# An antibody Fv against a DUF2283 domain-containing protein

Target, from Desulfofundulus: MKITYDFEGDVLYILLREARPDDSFDINPGITAEVDENGELIGIEIVAARERGISLNDLHLENLPYLPASRAI

Starting binder: VH: EVQLVESGGGLVQPGGSLRLSCATSGFEFEDYDMSWVRQPPGKALEWLGFIRDKRSDGTTEYSASVKGRFSISRDNSQSILYLQMNTLRAEDSATYYCARETHLSRIALYWGQGTSVTVSS VL: DIVMTQSPSSLAVSAGEKVTMSCKSSQSLAKGPYSDNRLAWYQQKPGQSPKLLIYWASIRFSGVPDRFTGSGSGTDFTLTINGVQAEDLAVYYCKQNLALSTFGGGTKLELK

Predicted complex (target, then binder):
């Protein structure tokens, strides 16, 4: 899973899994879903993320299944 | 910071060919669709086509005005976008811009400064 | 291709006035189950590259002043500048993103 934030553009992109894109559709104005050939979700793009109240400063990750020891904070 | 810098413009004879480059930096180039847009002097912007990112195998689409004459390619290892222009005509004289599109919504947020192409007999 | 028609081709107003310009598409720009309009507005100041102002017909891009408002749906779209300032001297383009993108012919804004 990869989260990319373009600070200057205020564009948030969430790649759930690597797959070949087949189609996209809008969830809401400025929020777009991307699906594979089976209609399974691949990714989500959110423009104007800060103005929607979406902040990566408050990103909480809980109950992660496993962290390798070399990545411990 | 995202940077797009076009180069390779110049004077060319009708029927000639020219290759434009768009050097990119500040982002993972292979993950983004890229487009070319031109503007003849004193005229409107004209979208020319785009090239898809690595996940879509870099497939291309073109406007009817340039299809068959222009070719878009990318070098993901060097982060460079190209526009190959063949069989040039006087009406191809313009400033040529590259642009980076958003992942899914096809919004051109970042533009280069443009490079000038003059096709003159 | 989807044809985009902008009007007027140019207009002149005094600073502080309200400006309205039109963009019409040859077919509806709404797509998907929520009928979202695939239209953007760009500003191009003299000697500069285009800059995004509005996307999804009505959402202001980050850093764009509140005086810029996009509206409309389907085939009829409007850009409004409420209280024009000297730095707004530019050509304004609409662009559809529903199909292979196309730009409108532009509206040139001049100050009296």
């Amino acid at each position: 899973m990869k989260i990319t934030y373009d600070f200057e553009g205020d564009v948030l992109y969430i790649l759930l899994r690597e797959a070949r894109p087949d189609d996209s559709f809008d969830i809401n104005p400025g929020i777009t879903a991307e699906v594979d050939e089976n209609g399974e979700l691949i990714g989500i793009e959110i423009v104007a993320a800060r103005e929607r109240g979406i902040s990566l400063n408050d990103l909480h990750l809980e109950n992660l299944p496993y962290l390798p020891a070399s990545r411990a904070i | 910071e995202v940077q797009l810098v076009e180069s390779g413009g110049g004077l060319v004879q009708p029927g000639g060919s020219l290759r434009l480059s768009c050097a990119t930096s500040g982002f993972e180039f292979e993950d983004y669709d890229m487009s070319w847009v031109r503007q003849p002097p004193g005229k409107a912007l004209e979208w020319l086509g785009f090239i898809r990112d690595k996940r879509s195998d870099g497939t291309t689409e073109y406007s009817a005005s340039v299809k068959g004459r222009f070719s878009i390619s990318r070098d993901n290892s060097q982060s460079i976008l190209y526009l190959q222009m063949n069989t040039l005509r006087a009406e191809d004289s313009a400033t040529y811009y590259c642009a980076r599109e958003t992942h899914l919504s096809r919004i051109a947020l970042y533009w280069g400064q443009g490079t000038s192409v003059t096709v003159s007999s | 291709d989807i044809v985009m028609t902008q009007s007027p081709s140019s207009l002149a107003v005094s600073a502080g006035e309200k400006v309205t310009m039109s963009c019409k598409s040859s077919q509806s720009l709404a797509k998907g189950p929520y009928s979202d309009n695939r239209l953007a507005w760009y500003q191009q100041k003299p000697g500069q590259s285009p800059k995004l102002l509005i996307y999804w017909a009505s959402i202001r891009f980050s850093g764009v002043p509140d005086r810029f408002t996009g509206s409309g749906s389907g085939t009829d779209f409007t850009l409004t500048i409420n209280g024009v300032q000297a730095e707004d001297l530019a050509v304004y383009y609409c662009k559809q993103n529903l199909a292979l993108s196309t730009f409108g012919g532009g509206t040139k804004l001049e100050l009296k």

The site spans target strands carrying D6, V11, Y13, D26, E34 and E45, along with loop residues such as E8, G9, R20 and P29. Binder residues are marked VH or VL and numbered sequentially along each chain; all others belong to the target.

Every complex here is modeled, and every binding outcome is predicted rather than measured. Each variant is built on, and compared with, the incumbent, the best design so far.

## The VL loops and the surface around D6

Could you say whether F to R at VL position 61 is favorable for binding?

Prediction: Neutral, so the incumbent stays. The phenylalanine rests against G9, whereas arginine forms a salt bridge with E8. Packing shifts elsewhere too, with gains and losses that may cancel.

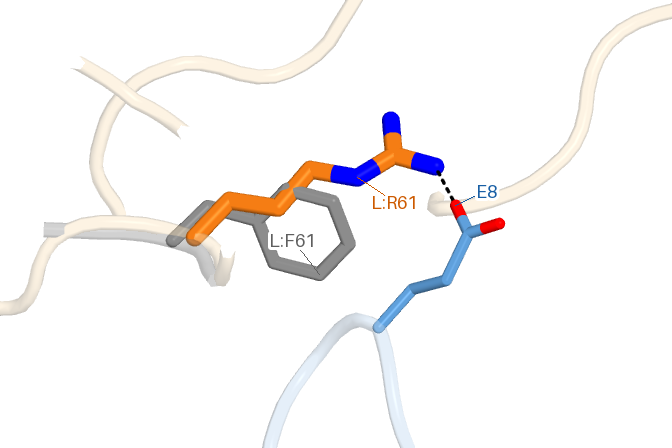
VL F to R at position 61 near E8, with the old side chain gray, the new one orange and target residues blue. Here and below, any dashes link polar atoms that lie close in one sampled model; only those that persist from model to model count as bonds in the text.

Is G to N at VL position 32 worth pursuing?

Prediction: Yes, it binds better and becomes the incumbent. Glycine has no lasting contact, and asparagine only grazes D26. VL Y34 stops packing against I27, and VL D36 against D26. Separating two aspartates might help, but the contacts offer no clear explanation.

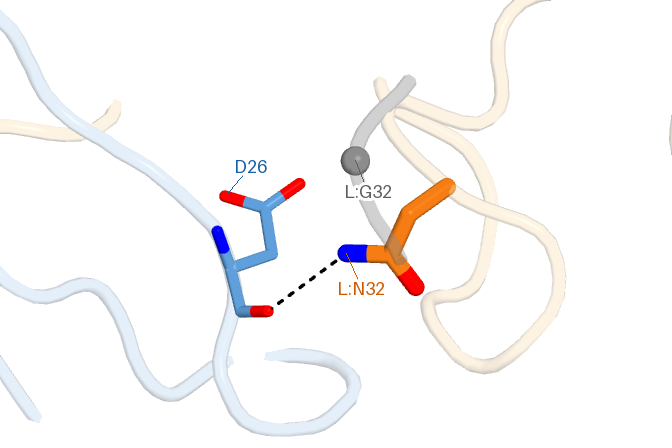
VL G to N at position 32, with D26.

Should I prioritize R to N at VH position 100?

Prediction: No, binding falls sharply. Arginine forms a salt bridge with D6, while the shorter, uncharged asparagine makes no stable contact. VH Y32 picks up a hydrogen bond to D6, apparently a poor replacement for the charge pair.

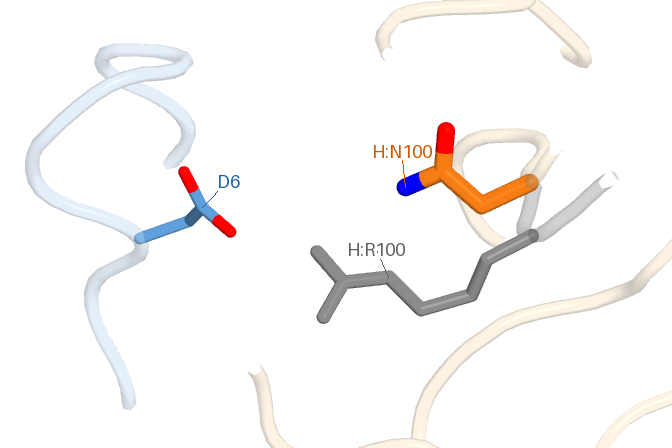
VH R to N at position 100, with D6.

Good or bad for binding: Y to Q at VH position 32, with Y to D at VL position 55?

Prediction: Neither, and the incumbent stands. VH position 32 loses a faint contact with T4. The VL framework tyrosine packs against V47 and hydrogen-bonds to the A48 backbone, but aspartate merely brushes V47. A new bond from VH Y110 to the G9 backbone may compensate.

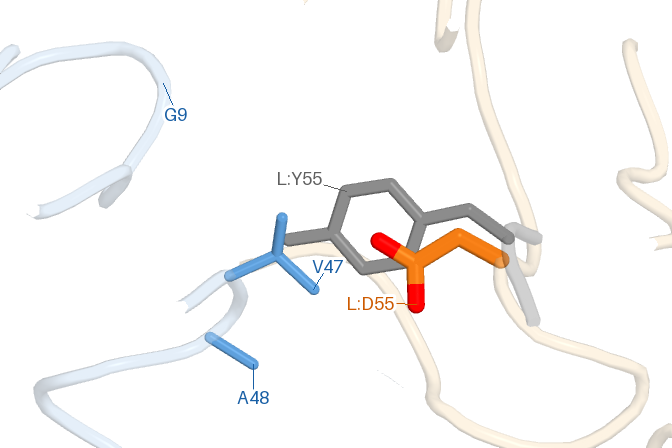
VL Y to D at position 55, with G9, V47 and A48.

## The central strands and their flanks

Is T to S at VH position 102 harmful or helpful to the complex?

Prediction: Harmful. Threonine lightly touches V11 and E45, and serine keeps only the E45 contact. The missing methyl group probably leaves space unfilled beside the nonpolar V11, despite a new salt bridge between VL K31 and D23.

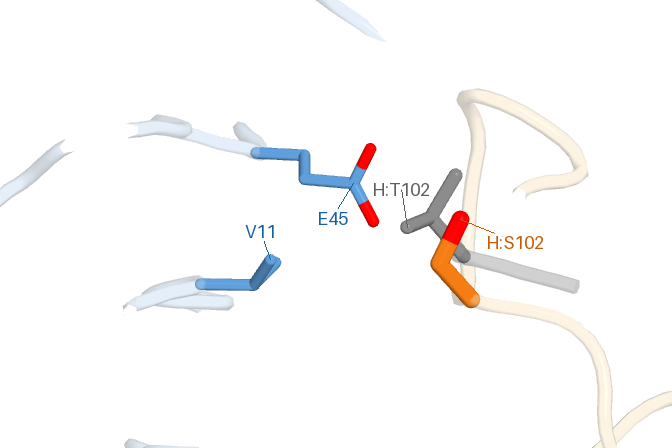
VH T to S at position 102, with V11 and E45.

Would H to F at VH position 103 be a favorable change?

Prediction: No, it is unfavorable. Both residues pack against Y13 and hydrogen-bond to E45 through their backbone, and phenylalanine also reaches T4. No lost contact explains the result, though a larger, nonpolar ring may suit these partly polar surroundings poorly.

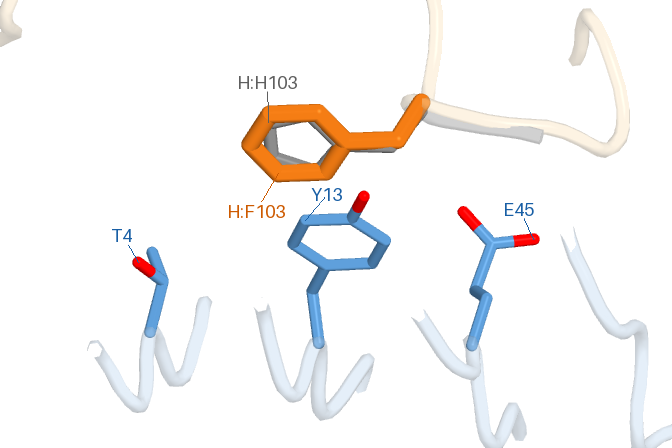
VH H to F at position 103, with T4, Y13 and E45.

Is the variant with R to F at VL position 38 worth pursuing?

Prediction: No, it binds worse. The salt bridge with D26 gives way to a glancing contact. An aromatic ring cannot balance a carboxylate's charge, which likely accounts for the decline.

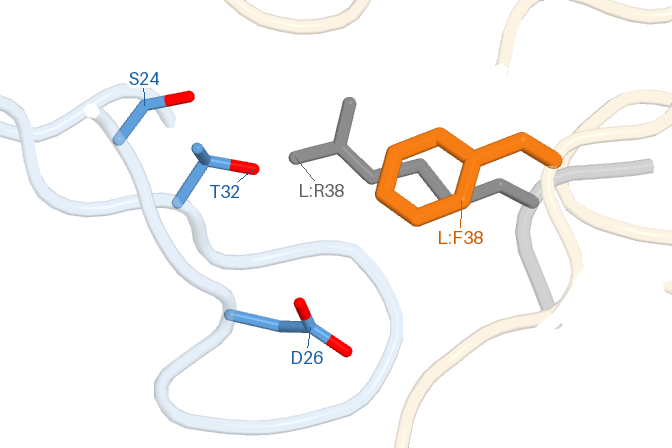
VL R to F at position 38, with S24, D26 and T32.

Should I prioritize F to P at VL position 61, together with S to T at VL position 62?

Prediction: No particular reason to; binding is about the same and the incumbent remains. Proline gives up the packing on G9 and just reaches E8. Where serine only skims E8, threonine packs against F7 and E8 and hydrogen-bonds to their backbones and to R50. Meanwhile, VL Y55 trades its bond to the A48 backbone for one to G9. A richer network need not mean a better design.

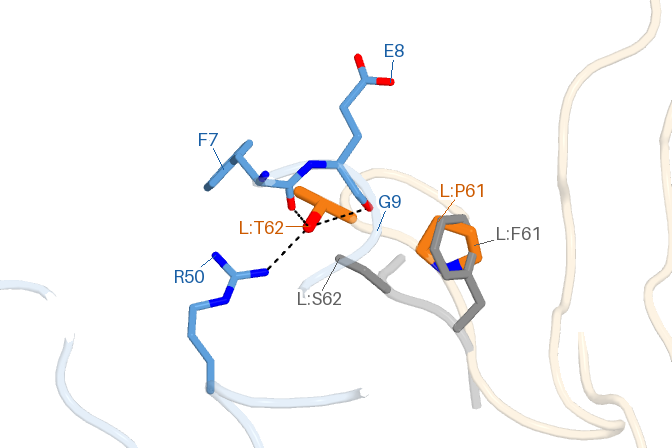
VL S to T at position 62 and F to P at position 61, with F7, E8, G9 and R50.

Good or bad for binding: S to E at VH position 105?

Prediction: Bad. Serine hydrogen-bonds to E45 through both backbone and side chain. Glutamate loses those bonds and turns to T32, while placing its negative charge near E45. Repulsion and the lost bonds plausibly both contribute.

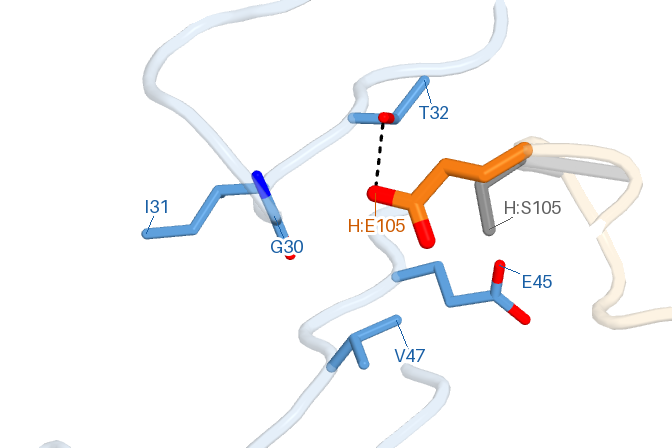
VH S to E at position 105, with G30, T32, E45 and V47.

Is L to Y at VH position 104, combined with R to G at VL position 38, harmful or helpful?

Prediction: Harmful. Leucine nestles among Y13, T32, E34 and E45. Tyrosine keeps most of that packing and adds hydrogen bonds to Y13 and E34, although VH R55 loses its own bond to Y13. Glycine abolishes the D26 salt bridge. Given the earlier result at VL position 38, that loss could suffice, leaving the tyrosine's own effect unknown.

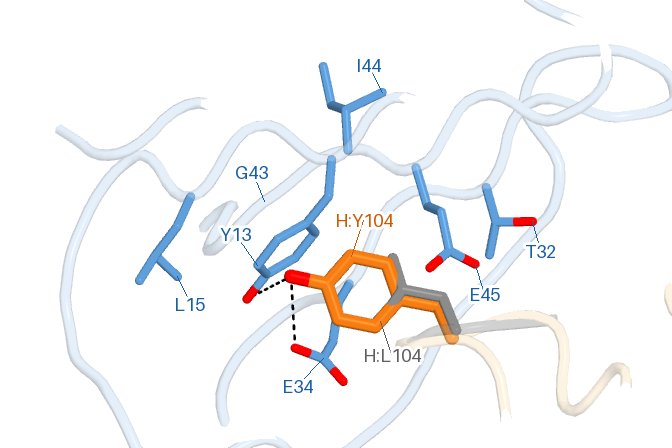
VH L to Y at position 104, with Y13, T32, E34 and E45.

## The outer loops and the D6–G9 turn

Could you say whether S to D at VH position 56, with W to L at VL position 56, is favorable?

Prediction: No, the pair is unfavorable. In VH, a backbone hydrogen bond to R20 is replaced by a salt bridge. In VL, tryptophan lies across D26, P29 and G30, whereas leucine only grazes G30 and V47. Losing the broad ring is a plausible cause, but neither substitution is tested alone.

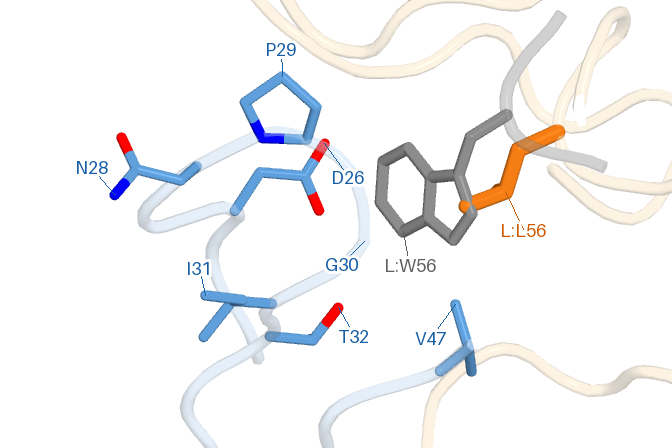
VL W to L at position 56, with D26, P29, G30 and V47.

Is Y to D at VH position 110 worth pursuing?

Prediction: No, it binds worse. Tyrosine hydrogen-bonds to D6 and packs against D6 and E8. Aspartate gives up these contacts and brings a third carboxylate into an acidic patch, where it is probably repelled.

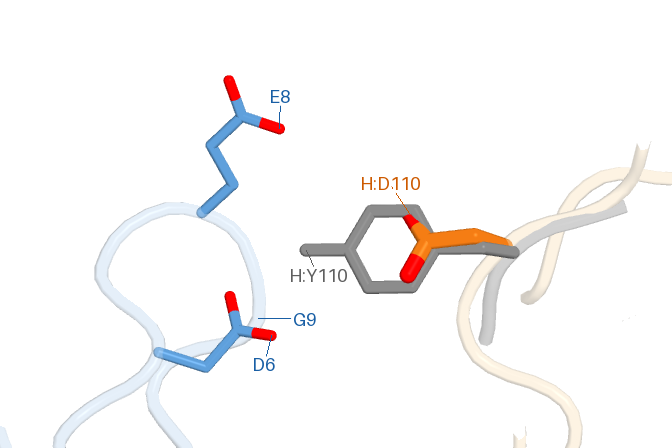
VH Y to D at position 110, with D6, E8 and G9.

## The CDR3 loops and their neighbors

Should I prioritize T to V at VH position 102, with F to Y at VL position 61?

Prediction: Yes, binding rises, and both substitutions enter the incumbent. Valine replaces threonine's hydroxyl with a methyl group and turns light contacts with V11 and E45 into firm packing. Tyrosine rests on G9 just as phenylalanine does. Valine's closer fit agrees with the serine result, but the credit cannot be divided between the two substitutions.

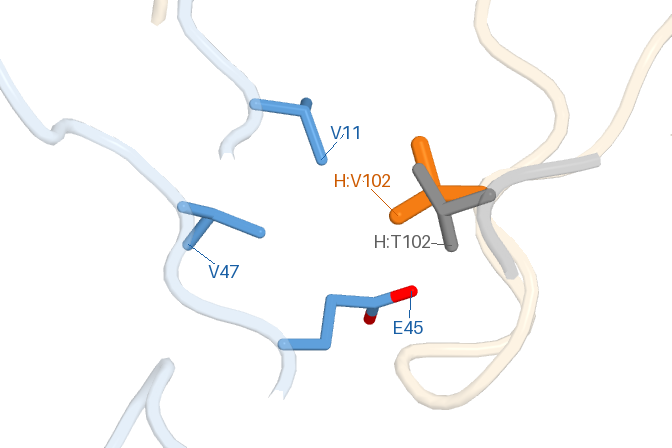
VH T to V at position 102, with V11, E45 and V47.

Good or bad for binding: H to N at VH position 103?

Prediction: Good, and this variant becomes the incumbent. Histidine, by now off Y13, hydrogen-bonds to E34. Asparagine drops that bond but keeps the backbone bond to E45, and VL S62 gains one to R50. The contacts do not clearly explain the gain, though histidine, phenylalanine and asparagine together suggest a preference for a small polar side chain.

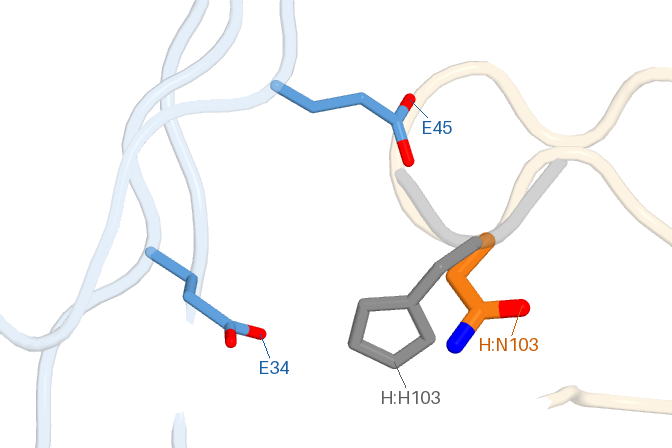
VH H to N at position 103, with E34 and E45.

Is A to V at VL position 99 harmful or helpful?

Prediction: Neither, so it is not kept. Neither residue makes sustained contact with the target, so the extra nonpolar bulk presumably has nothing to engage.

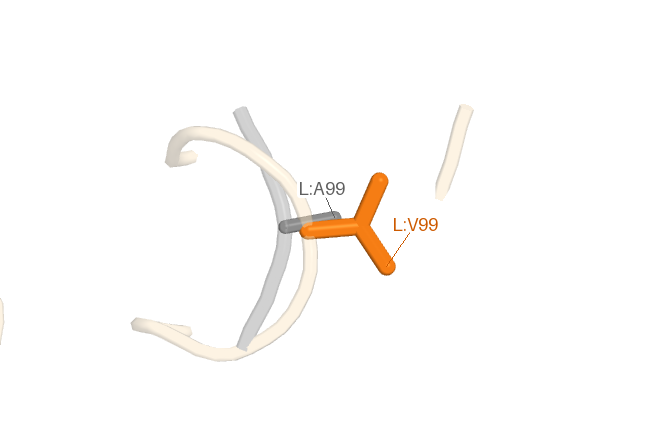
VL A to V at position 99, with no target residue close enough to draw.

Would E to Q at VH position 101 be a favorable change?

Prediction: Neutral, and the incumbent is unchanged. Removing a negative charge might seem useful against an acidic site, but neither side chain holds a contact with the target. New packing between VL I59 and P29 brings no evident benefit.

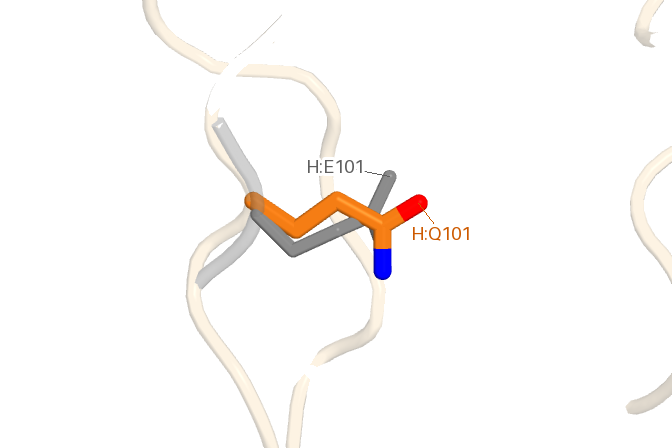
VH E to Q at position 101, with no target residue close enough to draw.

## What this target wants from a binder

The best design carries G to N at VL position 32, F to Y at VL position 61, T to V at VH position 102 and H to N at VH position 103. It is predicted to bind far better than the starting binder, with a confidently modeled interface.

Final binder: VH: EVQLVESGGGLVQPGGSLRLSCATSGFEFEDYDMSWVRQPPGKALEWLGFIRDKRSDGTTEYSASVKGRFSISRDNSQSILYLQMNTLRAEDSATYYCAREVNLSRIALYWGQGTSVTVSS VL: DIVMTQSPSSLAVSAGEKVTMSCKSSQSLAKNPYSDNRLAWYQQKPGQSPKLLIYWASIRYSGVPDRFTGSGSGTDFTLTINGVQAEDLAVYYCKQNLALSTFGGGTKLELK

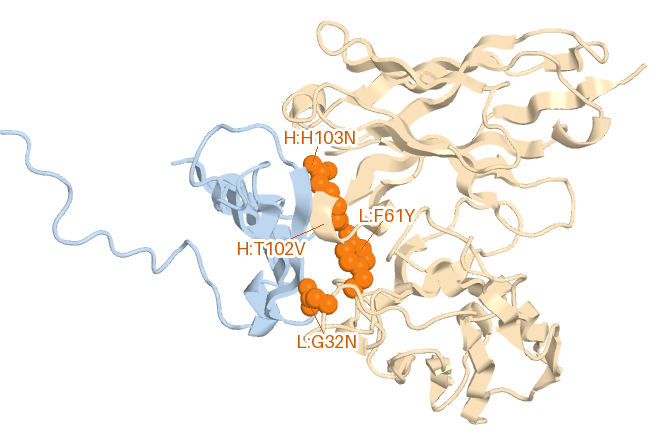
The final complex, with the target pale blue, the binder pale orange and the substituted side chains as orange spheres.

The predictions favor positive charge opposite two target aspartates: VH R100 at D6, the costliest contact to lose, and VL R38 at D26. VH Y110 suits the D6–E8 patch, and asparagine is preferred to glycine at VL position 32, where it finally bonds to the D26 backbone.

At the center, VH positions 103 to 105 hold E45 through backbone hydrogen bonds. The models favor small polar residues at 103 and 105, and probably a branched nonpolar one at 102, against V11. VH L104 and VL W56 supply packing that seems worth keeping, though each is changed only as part of a pair. The salt bridges from VH D31, R55 and D57 to K2, E34 and R20 persist but are untested.

VL positions 61 and 99 and VH position 101 appear tolerant. The predictions argue against removing the arginines facing D6 and D26, shrinking VH position 102, placing phenylalanine at VH position 103, or adding acidic side chains beside E45, D6 and E8.